Target, the JAB1/MPN/MOV34 metalloenzyme domain-containing protein from Cyanophyceae (possibly one domain of it): MLTVHPDQLQTIKDHGERAYADECCGLLIGHSVLEEGIWHRTVQGVEPAPNAWDKQTEWPQTEGFSTTRRYAIAPEDLLRTQKVARALGCDIIGVYHSHPDQSAVPSECDRKWAWPQYSYIIVSVQQGIACDLQSWRLDEHERFQSETIIVKSHQQ
Binder, the starting minibinder: MKEKEAKKIAKEYVKEAENLIKSFGLAAEFLKLTAEKGTPDYKFYEKWEKYAEILKNSSSDEKLVEILKDILKNRKIIRRAQNEMLRVLKK

Structure prediction before any mutation:
């Protein structure tokens, strides 16, 4: 389960719309705990990241067919964001990216690059408008499972 | 024995999962106990021991980035170990 505030979701949607027709990406900062086989994650911050796809040509062209994933987060930006998270008493708990003119469903490439400790928000941006937002988690069999999003009140 | 130690590491992994460097290190320690010597999985643990030595001293951002790049290069091995740690706890 992923707990977020409306402003955090709006930041993600706005980023996806600004980057259209390119994929956007960024990192989720917060806390997570595993209880009875279920990850409970609370987003404390959203850290947009530069899309390093054009700079990281060594990324997953070995898979052959479709390039349905066109985003990358550079290791330098991952490390920088981890430092920001630790300064706030948090950790990186997830990733978000956008699907321009595609559904908010993960691709095979998304699955192959996913980490089991992270939540994966996908925002569908159809014709420049963010229209759907879903969260996903990788199970212990390396399959994406839908993750419930809980939206907190602004007053909380 | 080995299974008790592996389960102990898996419990620590769940506790530290969001800690970027530590979670990868716990995956390597899990492979030390669970992988057969000479396999790619065991060789990743041996490489990780070298990273642990580098991290023991004051590490620059450039060295941490190099380690992260190598982690990404070996992501299939690490991800299998992380998933197996979760699987052991469900048993």
């Amino acid at each position: 389960m992923l707990t977020v505030h409306p402003d955090q979701l709006q930041t993600i949607k706005d980023h996806g719309e600004r980057a259209y027709a390119d994929e956007c990406c960024g990192l989720l900062i917060g806390h997570s705990v595993l209880e009875e086989g279920i990850w409970h994650r609370t987003v404390q911050g959203v850290e947009p990241a530069p899309n390093a796809w054009d700079k990281q040509t060594e990324w997953p062209q070995t898979e052959g067919f479709s390039t349905t994933r066109r985003y990358a987060i550079a290791p330098e930006d991952l490390l920088r964001t981890q430092k920001v998270a630790r300064a706030l008493g948090c950790d990186i708990i997830g990733v978000y990216h956008s699907h321009p003119d595609q559904s908010a469903v993960p691709s095979e490439c998304d699955r192959k690059w996913a980490w089991p400790q992270y939540s994966y928000i996908i925002v569908s941006v159809q014709q420049g408008i963010a229209c759907d937002l879903q969260s996903w988690r990788l199970d212990e069999h390396e399959r994406f499972q839908s993750e419930t999003i809980i939206v907190k009140s602004h007053q909380q | 024995m080995k299974e008790k130690e592996a389960k102990k590491i898996a419990k620590e992994y769940v506790k530290e999962a969001e800690n970027l460097i530590k979670s990868f290190g716990l995956a390597a320690e899990f492979l030390k106990l669970t992988a057969e010597k000479g396999t790619p999985d065991y060789k990743f643990y041996e490489k990780w021991e070298k990273y642990a030595e580098i991290l023991k001293n004051s590490s620059s951002d450039e060295k941490l980035v190099e380690i992260l790049k190598d982690i990404l290069k070996n992501r299939k091995i690490i991800r299998r170990a992380q998933n197996e740690m979760l699987r052991v706890l469900k048993k």

The site on the target has three parts. A helical face offers P75, L78, L79, Q82, K83 and R86, a mix of greasy and positively charged side chains. Beside it runs a stretch from R111 to Y118, which includes W113, W115 and P116 and leaves some backbone free to accept or donate hydrogen bonds. Around the edges sit the acidic residues D91, E140 and E142, along with L34 and W39.

The binder meets this surface mostly with helix 4, its long final helix. Helix 1, helix 2 and the short loop between them cover the rest. In the starting model, the binder's L64 and L68 rest on the target's L79, its F24, I71 and I78 gather around W115, and its R79 reaches E142. Every structure and every outcome described here is a computed estimate; nobody has measured binding for any of these designs.

The first mutant is F24H/L72A, with one change on helix 2 and one on helix 4. The calculation strongly disfavors it, and the baseline stays as it was. In the baseline, the binder's F24 lies against the target's W115, while L72 makes only light contact with P75 and W115. The mutant has no reliably modelled placement, so its new contacts can't be read. Swapping a large aromatic ring for a smaller, more polar one may weaken the grip on W115, but the two changes came together and can't be separated.

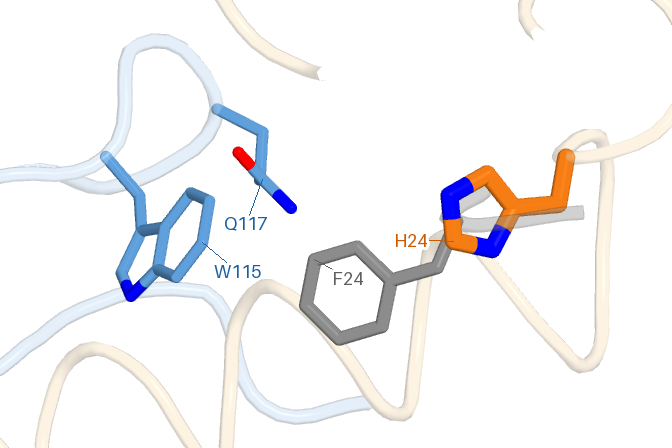
F24H near the target's W115 and Q117, laid onto the baseline's pose, with the old side chain in gray, the new one in orange and the target's residues in blue. Only one of the repeated predictions is pictured each time, with dashes for its possible hydrogen bonds; the text goes by what most predictions agree on, which may be fewer bonds.

Next comes R79A, a single change on helix 4. It comes out far behind in the prediction, so the baseline is kept. The binder's R79 is a busy residue: its side chain hydrogen-bonds to the backbone of the target's R111, K112 and A114, forms a salt bridge with E142, and lies against P116 and L138. It does all this despite sitting near R111, which carries the same charge. Alanine has neither the charge nor the length for these jobs, which probably explains why the model loses its footing.

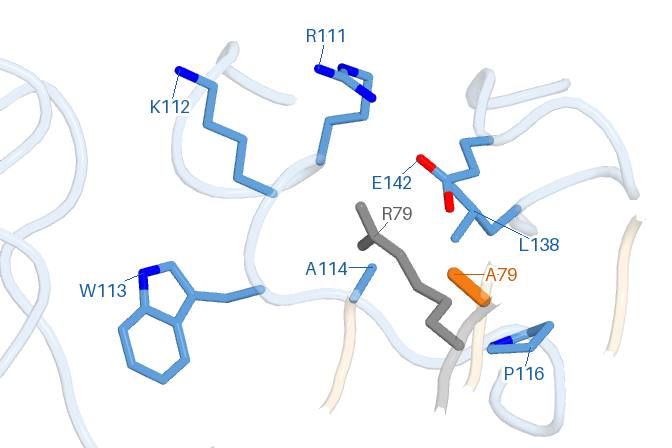
R79A at the target's R111, K112, W113, A114, P116, L138 and E142, laid onto the baseline's pose.

The mutant L72Q/R75H changes two helix 4 positions, one turn apart at the edge of the interface. It is predicted to improve binding, and it becomes the new baseline. H75 keeps what R75 had: a side-chain hydrogen bond to the backbone of the target's K112, and contact with W113 and W115. Q72 trades light touches on P75 and W115 for equally light ones on I73, P75, L78 and W113. Elsewhere, the binder's V65 loses its contact with P75. The contacts don't show a clear source for the gain, and the pair can't be split.

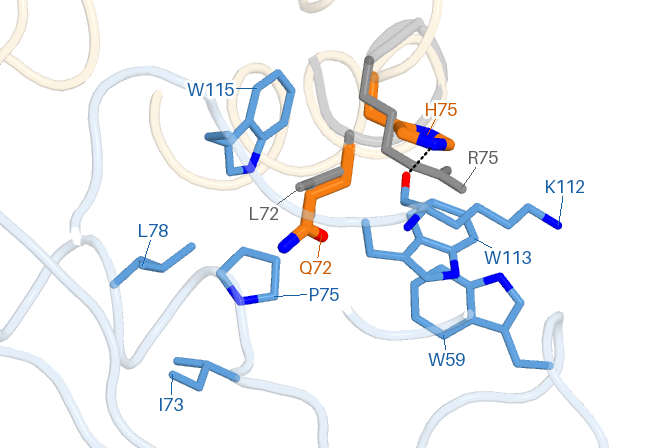
L72Q and R75H beside the target's W59, I73, P75, L78, K112, W113 and W115.

Q82G is a change further along helix 4. The calculation disfavors it heavily, and the baseline doesn't move. In the baseline, the binder's Q82 rests on the target's P116 and hydrogen-bonds to Q117. Glycine has no side chain to do either, and the mutant's placement is too uncertain to interpret. Losing those two contacts is a likely reason, and glycine's tendency to loosen helices may add to it.

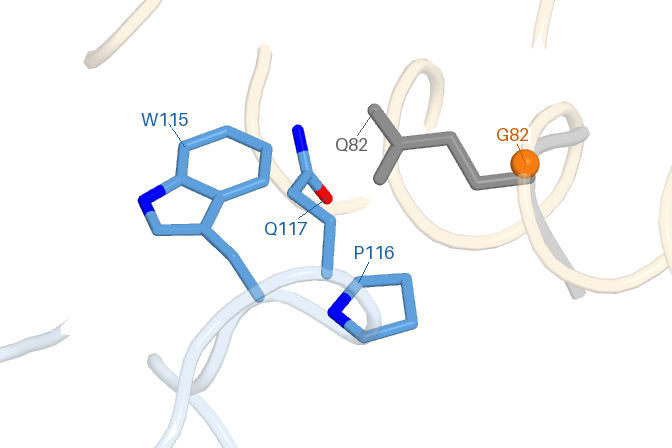
Q82G at the target's W115, P116 and Q117.

L68A/R79Q also changes two positions on helix 4. It falls far behind in the prediction and is not carried forward. The binder's L68 covers the target's L79, and R79 again holds the backbone around R111 to A114 and pairs with E142. No dependable pose emerges for the mutant. Glutamine is polar but uncharged, so it can't replace the salt bridge, and that fits the earlier result with alanine. Still, L68A trims a greasy contact at the same time, so the blame can't be assigned to either change.

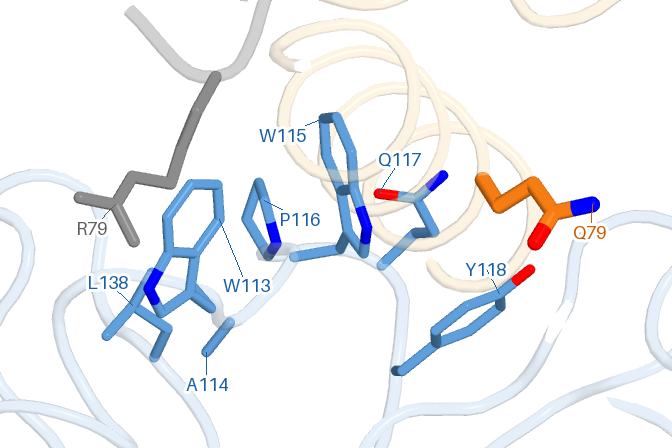
R79Q near the target's W113, A114, W115, P116, Q117, Y118 and L138, laid onto the baseline's pose.

Q82S returns to the position where glycine was tried. This mutant is predicted to impair binding, though less drastically than Q82G, and the baseline stands. Serine still touches the target's P116, but the hydrogen bond to Q117 is gone. Two neighbors also let go: the binder's I71 leaves W115, and N83 leaves E140. Serine is polar like glutamine but much shorter, so reach may be what is missing.

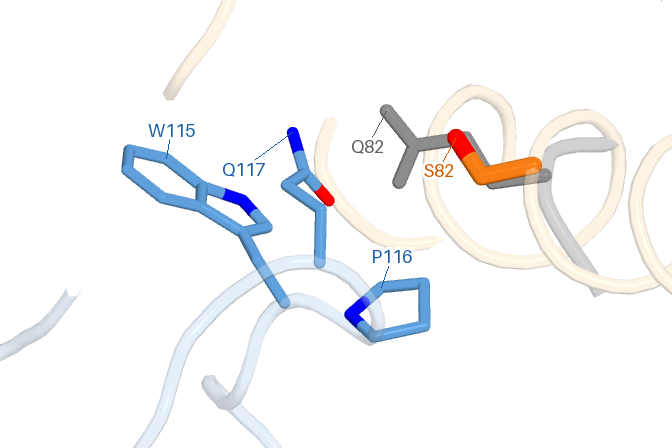
Q82S at the target's W115, P116 and Q117.

E18G moves to the loop between helices 1 and 2. The calculation favors it by a wide margin, and it is carried forward as the new baseline. The binder's E18 hydrogen-bonds to the target's S32, at both its side chain and its backbone, but it also sits close to D91, another negative charge. G18 gives up the hydrogen bonds and only grazes Q82, D91 and I92. The gain suggests that removing the clash of like charges is worth more than the lost bonds. Elsewhere, the binder's V65 regains P75 and R79 now also lies against E142, though R79 loses its contact with K112.

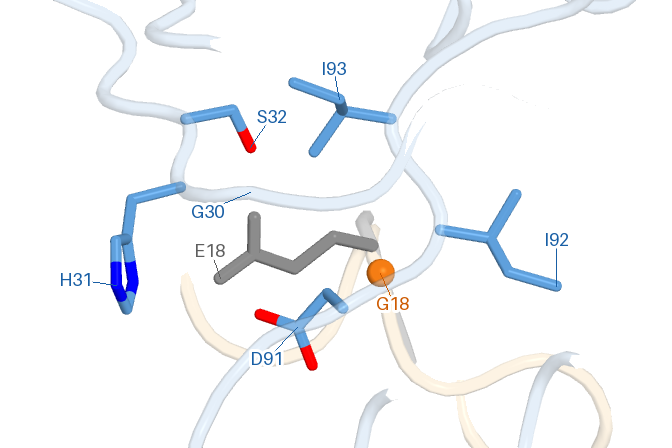
E18G beside the target's G30, H31, S32, D91, I92 and I93.

L31I/Q82N pairs a helix 2 residue that has no steady contact with the target and the helix 4 position already tested twice. It comes out behind in the prediction, and the baseline remains. N82 keeps the contact with the target's P116. The losses are elsewhere: the binder's L20 leaves Q82 of the target, and R79 leaves W115 and L138. Asparagine is one carbon shorter than glutamine, which may matter here, but L31I could also contribute by altering the binder's own packing.

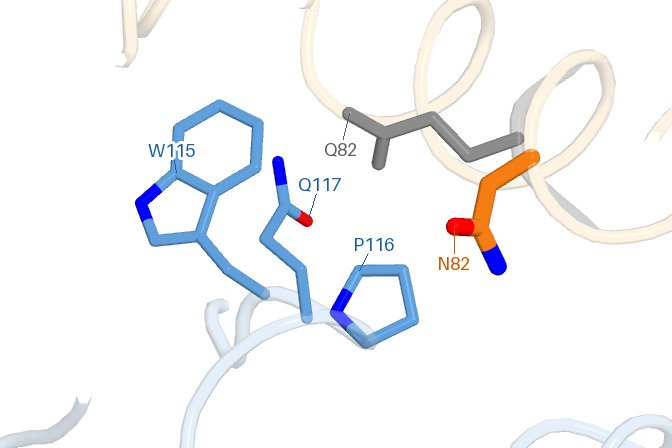
Q82N at the target's W115, P116 and Q117.

V14A/Q82N tries the same asparagine alongside a change on helix 1. This mutant, too, is predicted to impair binding, so the baseline is unchanged. Both new side chains keep their old partners, A14 on the target's L34 and N82 on P116. Some contacts appear, including a hydrogen bond from the binder's Y13 to Q117, while I71 loses W115 and N83 loses E140. A smaller side chain at each position offers less surface, a plausible reason that can't be pinned on either one.

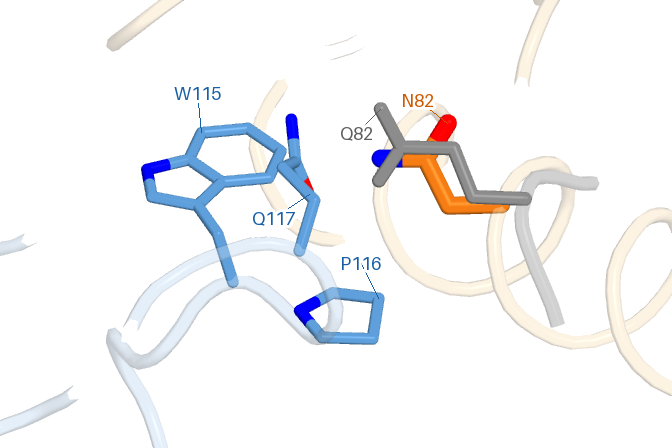
Q82N, as modelled together with V14A, at the target's W115, P116 and Q117.

Y13S is a single change on helix 1. The calculation disfavors it, and the baseline holds. The binder's Y13 makes only light contact with the target's P116 and Q117, yet S13 makes no steady contact at all. A new contact between the binder's R79 and K112 doesn't make up for it. The simplest inference is that a broad aromatic ring helps cover this edge and a small polar group does not.

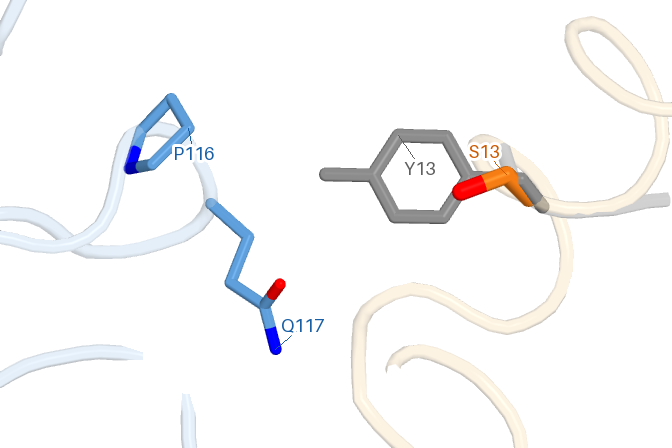
Y13S near the target's P116 and Q117.

H75W revisits one of the positions changed earlier on helix 4. It lands far behind in the prediction and is dropped. Tryptophan still lies against the target's W113 and W115, and it adds contact with K112, but the side-chain hydrogen bond to K112's backbone disappears. Around it, the binder's E16 gains a salt bridge with R86, while A17 leaves W39 and I71 leaves W115. More aromatic surface evidently doesn't pay for itself here, perhaps because the bulky ring costs a hydrogen bond and disturbs its neighbors.

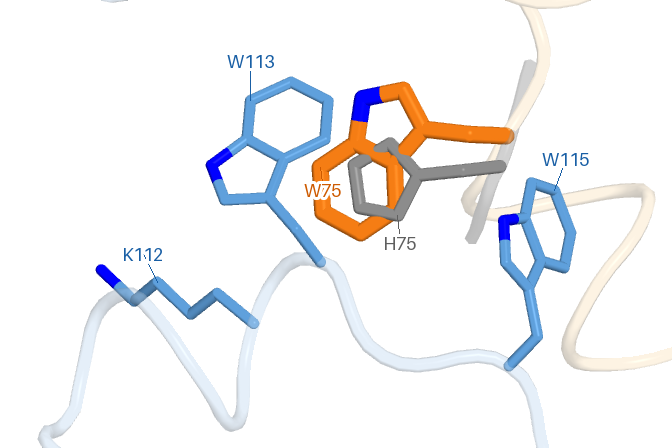
H75W at the target's K112, W113 and W115.

A17G removes a single methyl group in the loop between helices 1 and 2. The prediction turns sharply against it, and the baseline is retained. The binder's A17 sits on the target's W39, whereas G17 only brushes Q117. That small methyl group seems to matter for holding W39, and glycine may also make the loop more flexible.

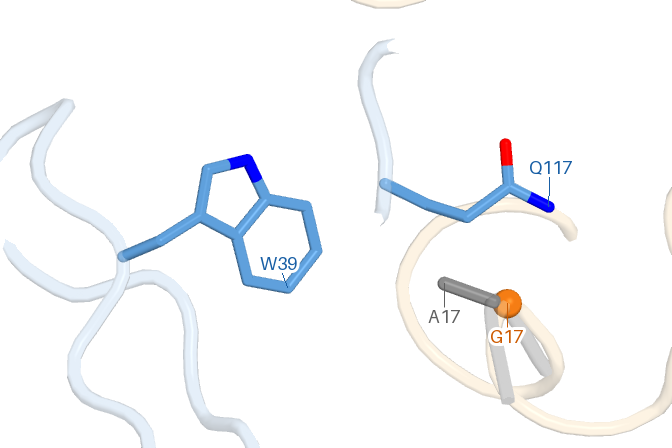
A17G near the target's W39 and Q117.

N19E changes the last residue of the same loop. It is predicted to impair binding, and the baseline stays in place. N19 has only light contact with the target's Q82, R86 and D91, while E19 forms a salt bridge with R86. On paper that looks like a gain, so the listed contacts don't explain the result. It is a useful reminder that an added salt bridge doesn't guarantee a better prediction.

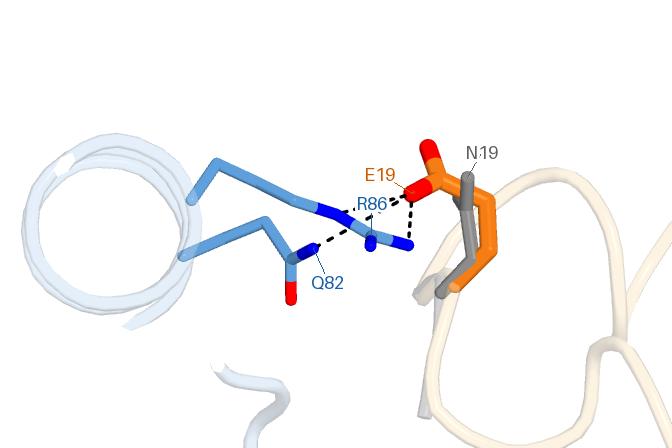
N19E beside the target's Q82 and R86.

D61L sits near the start of helix 4. The calculation rejects it by a large margin, leaving the baseline as it was. The binder's D61 touches the target's L79 and forms a salt bridge with K83. Leucine might suit L79, but it can't pair with a positive charge, and the model finds no trustworthy placement for the mutant. Losing the charge pair is the likely cause.

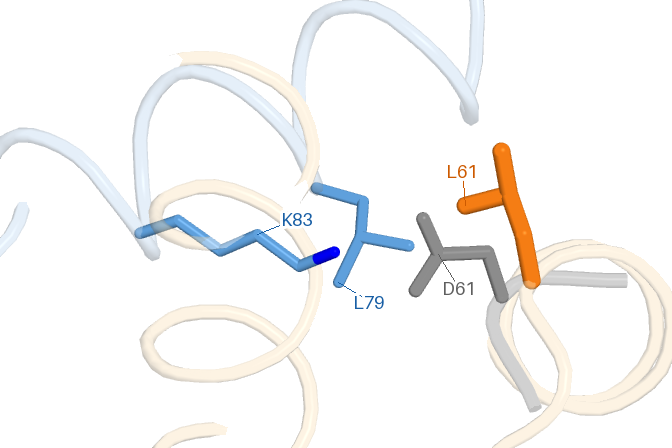
D61L at the target's L79 and K83, laid onto the baseline's pose.

L20Q/D61F joins a helix 2 change to another replacement at D61. It comes out far behind, and the baseline is kept. The binder's L20 rests on the target's L78 and Q82, and D61 again pairs with K83. No pose can be trusted for the mutant. Phenylalanine can't form the salt bridge any more than leucine could, while glutamine puts a polar group against greasy L78. Either change could be responsible.

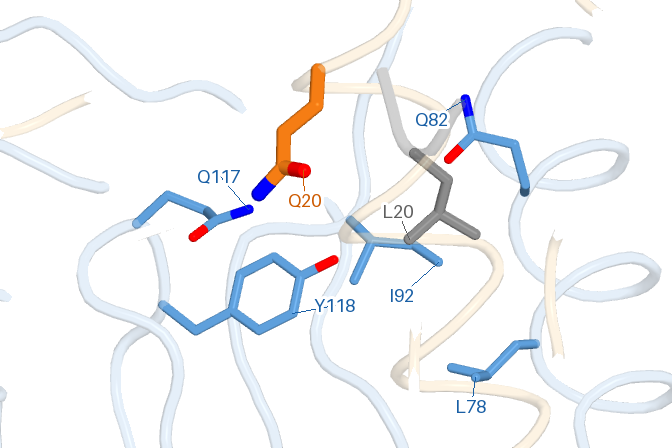
L20Q near the target's L78, Q82, I92, Q117 and Y118, laid onto the baseline's pose.

G18S/H75R revisits two positions that changed earlier, one in the loop and one on helix 4. It is predicted to impair binding, so it is not adopted. S18 hydrogen-bonds to the target's S32 and touches D91, and R75 makes the same listed contacts as H75. Meanwhile, the binder's L68 loses P75. The contacts at the two changed positions look no poorer than before, so they leave the result unexplained, and the changes can't be judged separately.

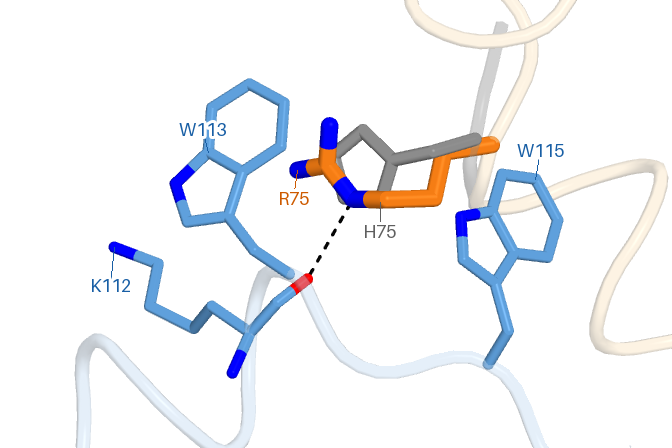
H75R at the target's K112, W113 and W115.

The best design overall is therefore the starting binder with E18G, L72Q and R75H: MKEKEAKKIAKEYVKEAGNLIKSFGLAAEFLKLTAEKGTPDYKFYEKWEKYAEILKNSSSDEKLVEILKDIQKNHKIIRRAQNEMLRVLKK

It is predicted to bind far better than the starting design, and its modelled interface is a confident one. The binder's Q72 now lies against the target's W59 and W113, and the neighboring K73 reaches P60.

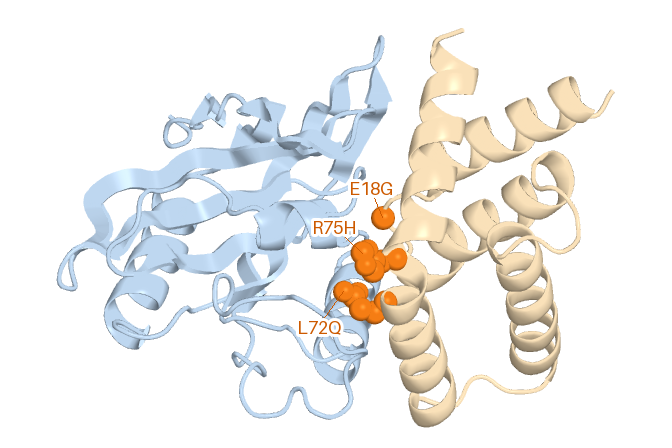
The whole final complex, with the target in pale blue, the binder in pale orange and the side chains that differ from the start as orange spheres.

What does this target want from a binder? Above all, the predictions favor a long helix that combines greasy contacts with a few well-placed polar ones. R79 is the clearest anchor. It calls for a long, positively charged side chain that can reach both the backbone around R111 to A114 and the acid E142; alanine fails there alone, and glutamine fails in company. D61 should stay acidic to pair with K83, since leucine alone and phenylalanine in a pair both do badly. Position 82 favors glutamine: glycine and serine each lose on their own, and asparagine loses in both of its pairings, so length as well as polarity seems to count.

Around W113 and W115, position 75 suits a side chain that can lie against the rings and still hydrogen-bond to K112's backbone. Histidine does this in the best design and tryptophan does not, but histidine's edge over arginine was never tested alone. The greasy positions L20, F24 and L68 probably want to stay greasy, although each was changed only alongside another residue.

In the loop, A17 should keep its methyl group against W39, and position 18 should avoid a negative charge near D91. Glycine is the best choice seen there, with serine still unresolved. Y13 is worth keeping aromatic despite its light contact. The broader caution is to avoid trimming side chains that fill the surface, burying bulk where a hydrogen bond is needed, or trusting a new salt bridge on sight, as N19E shows.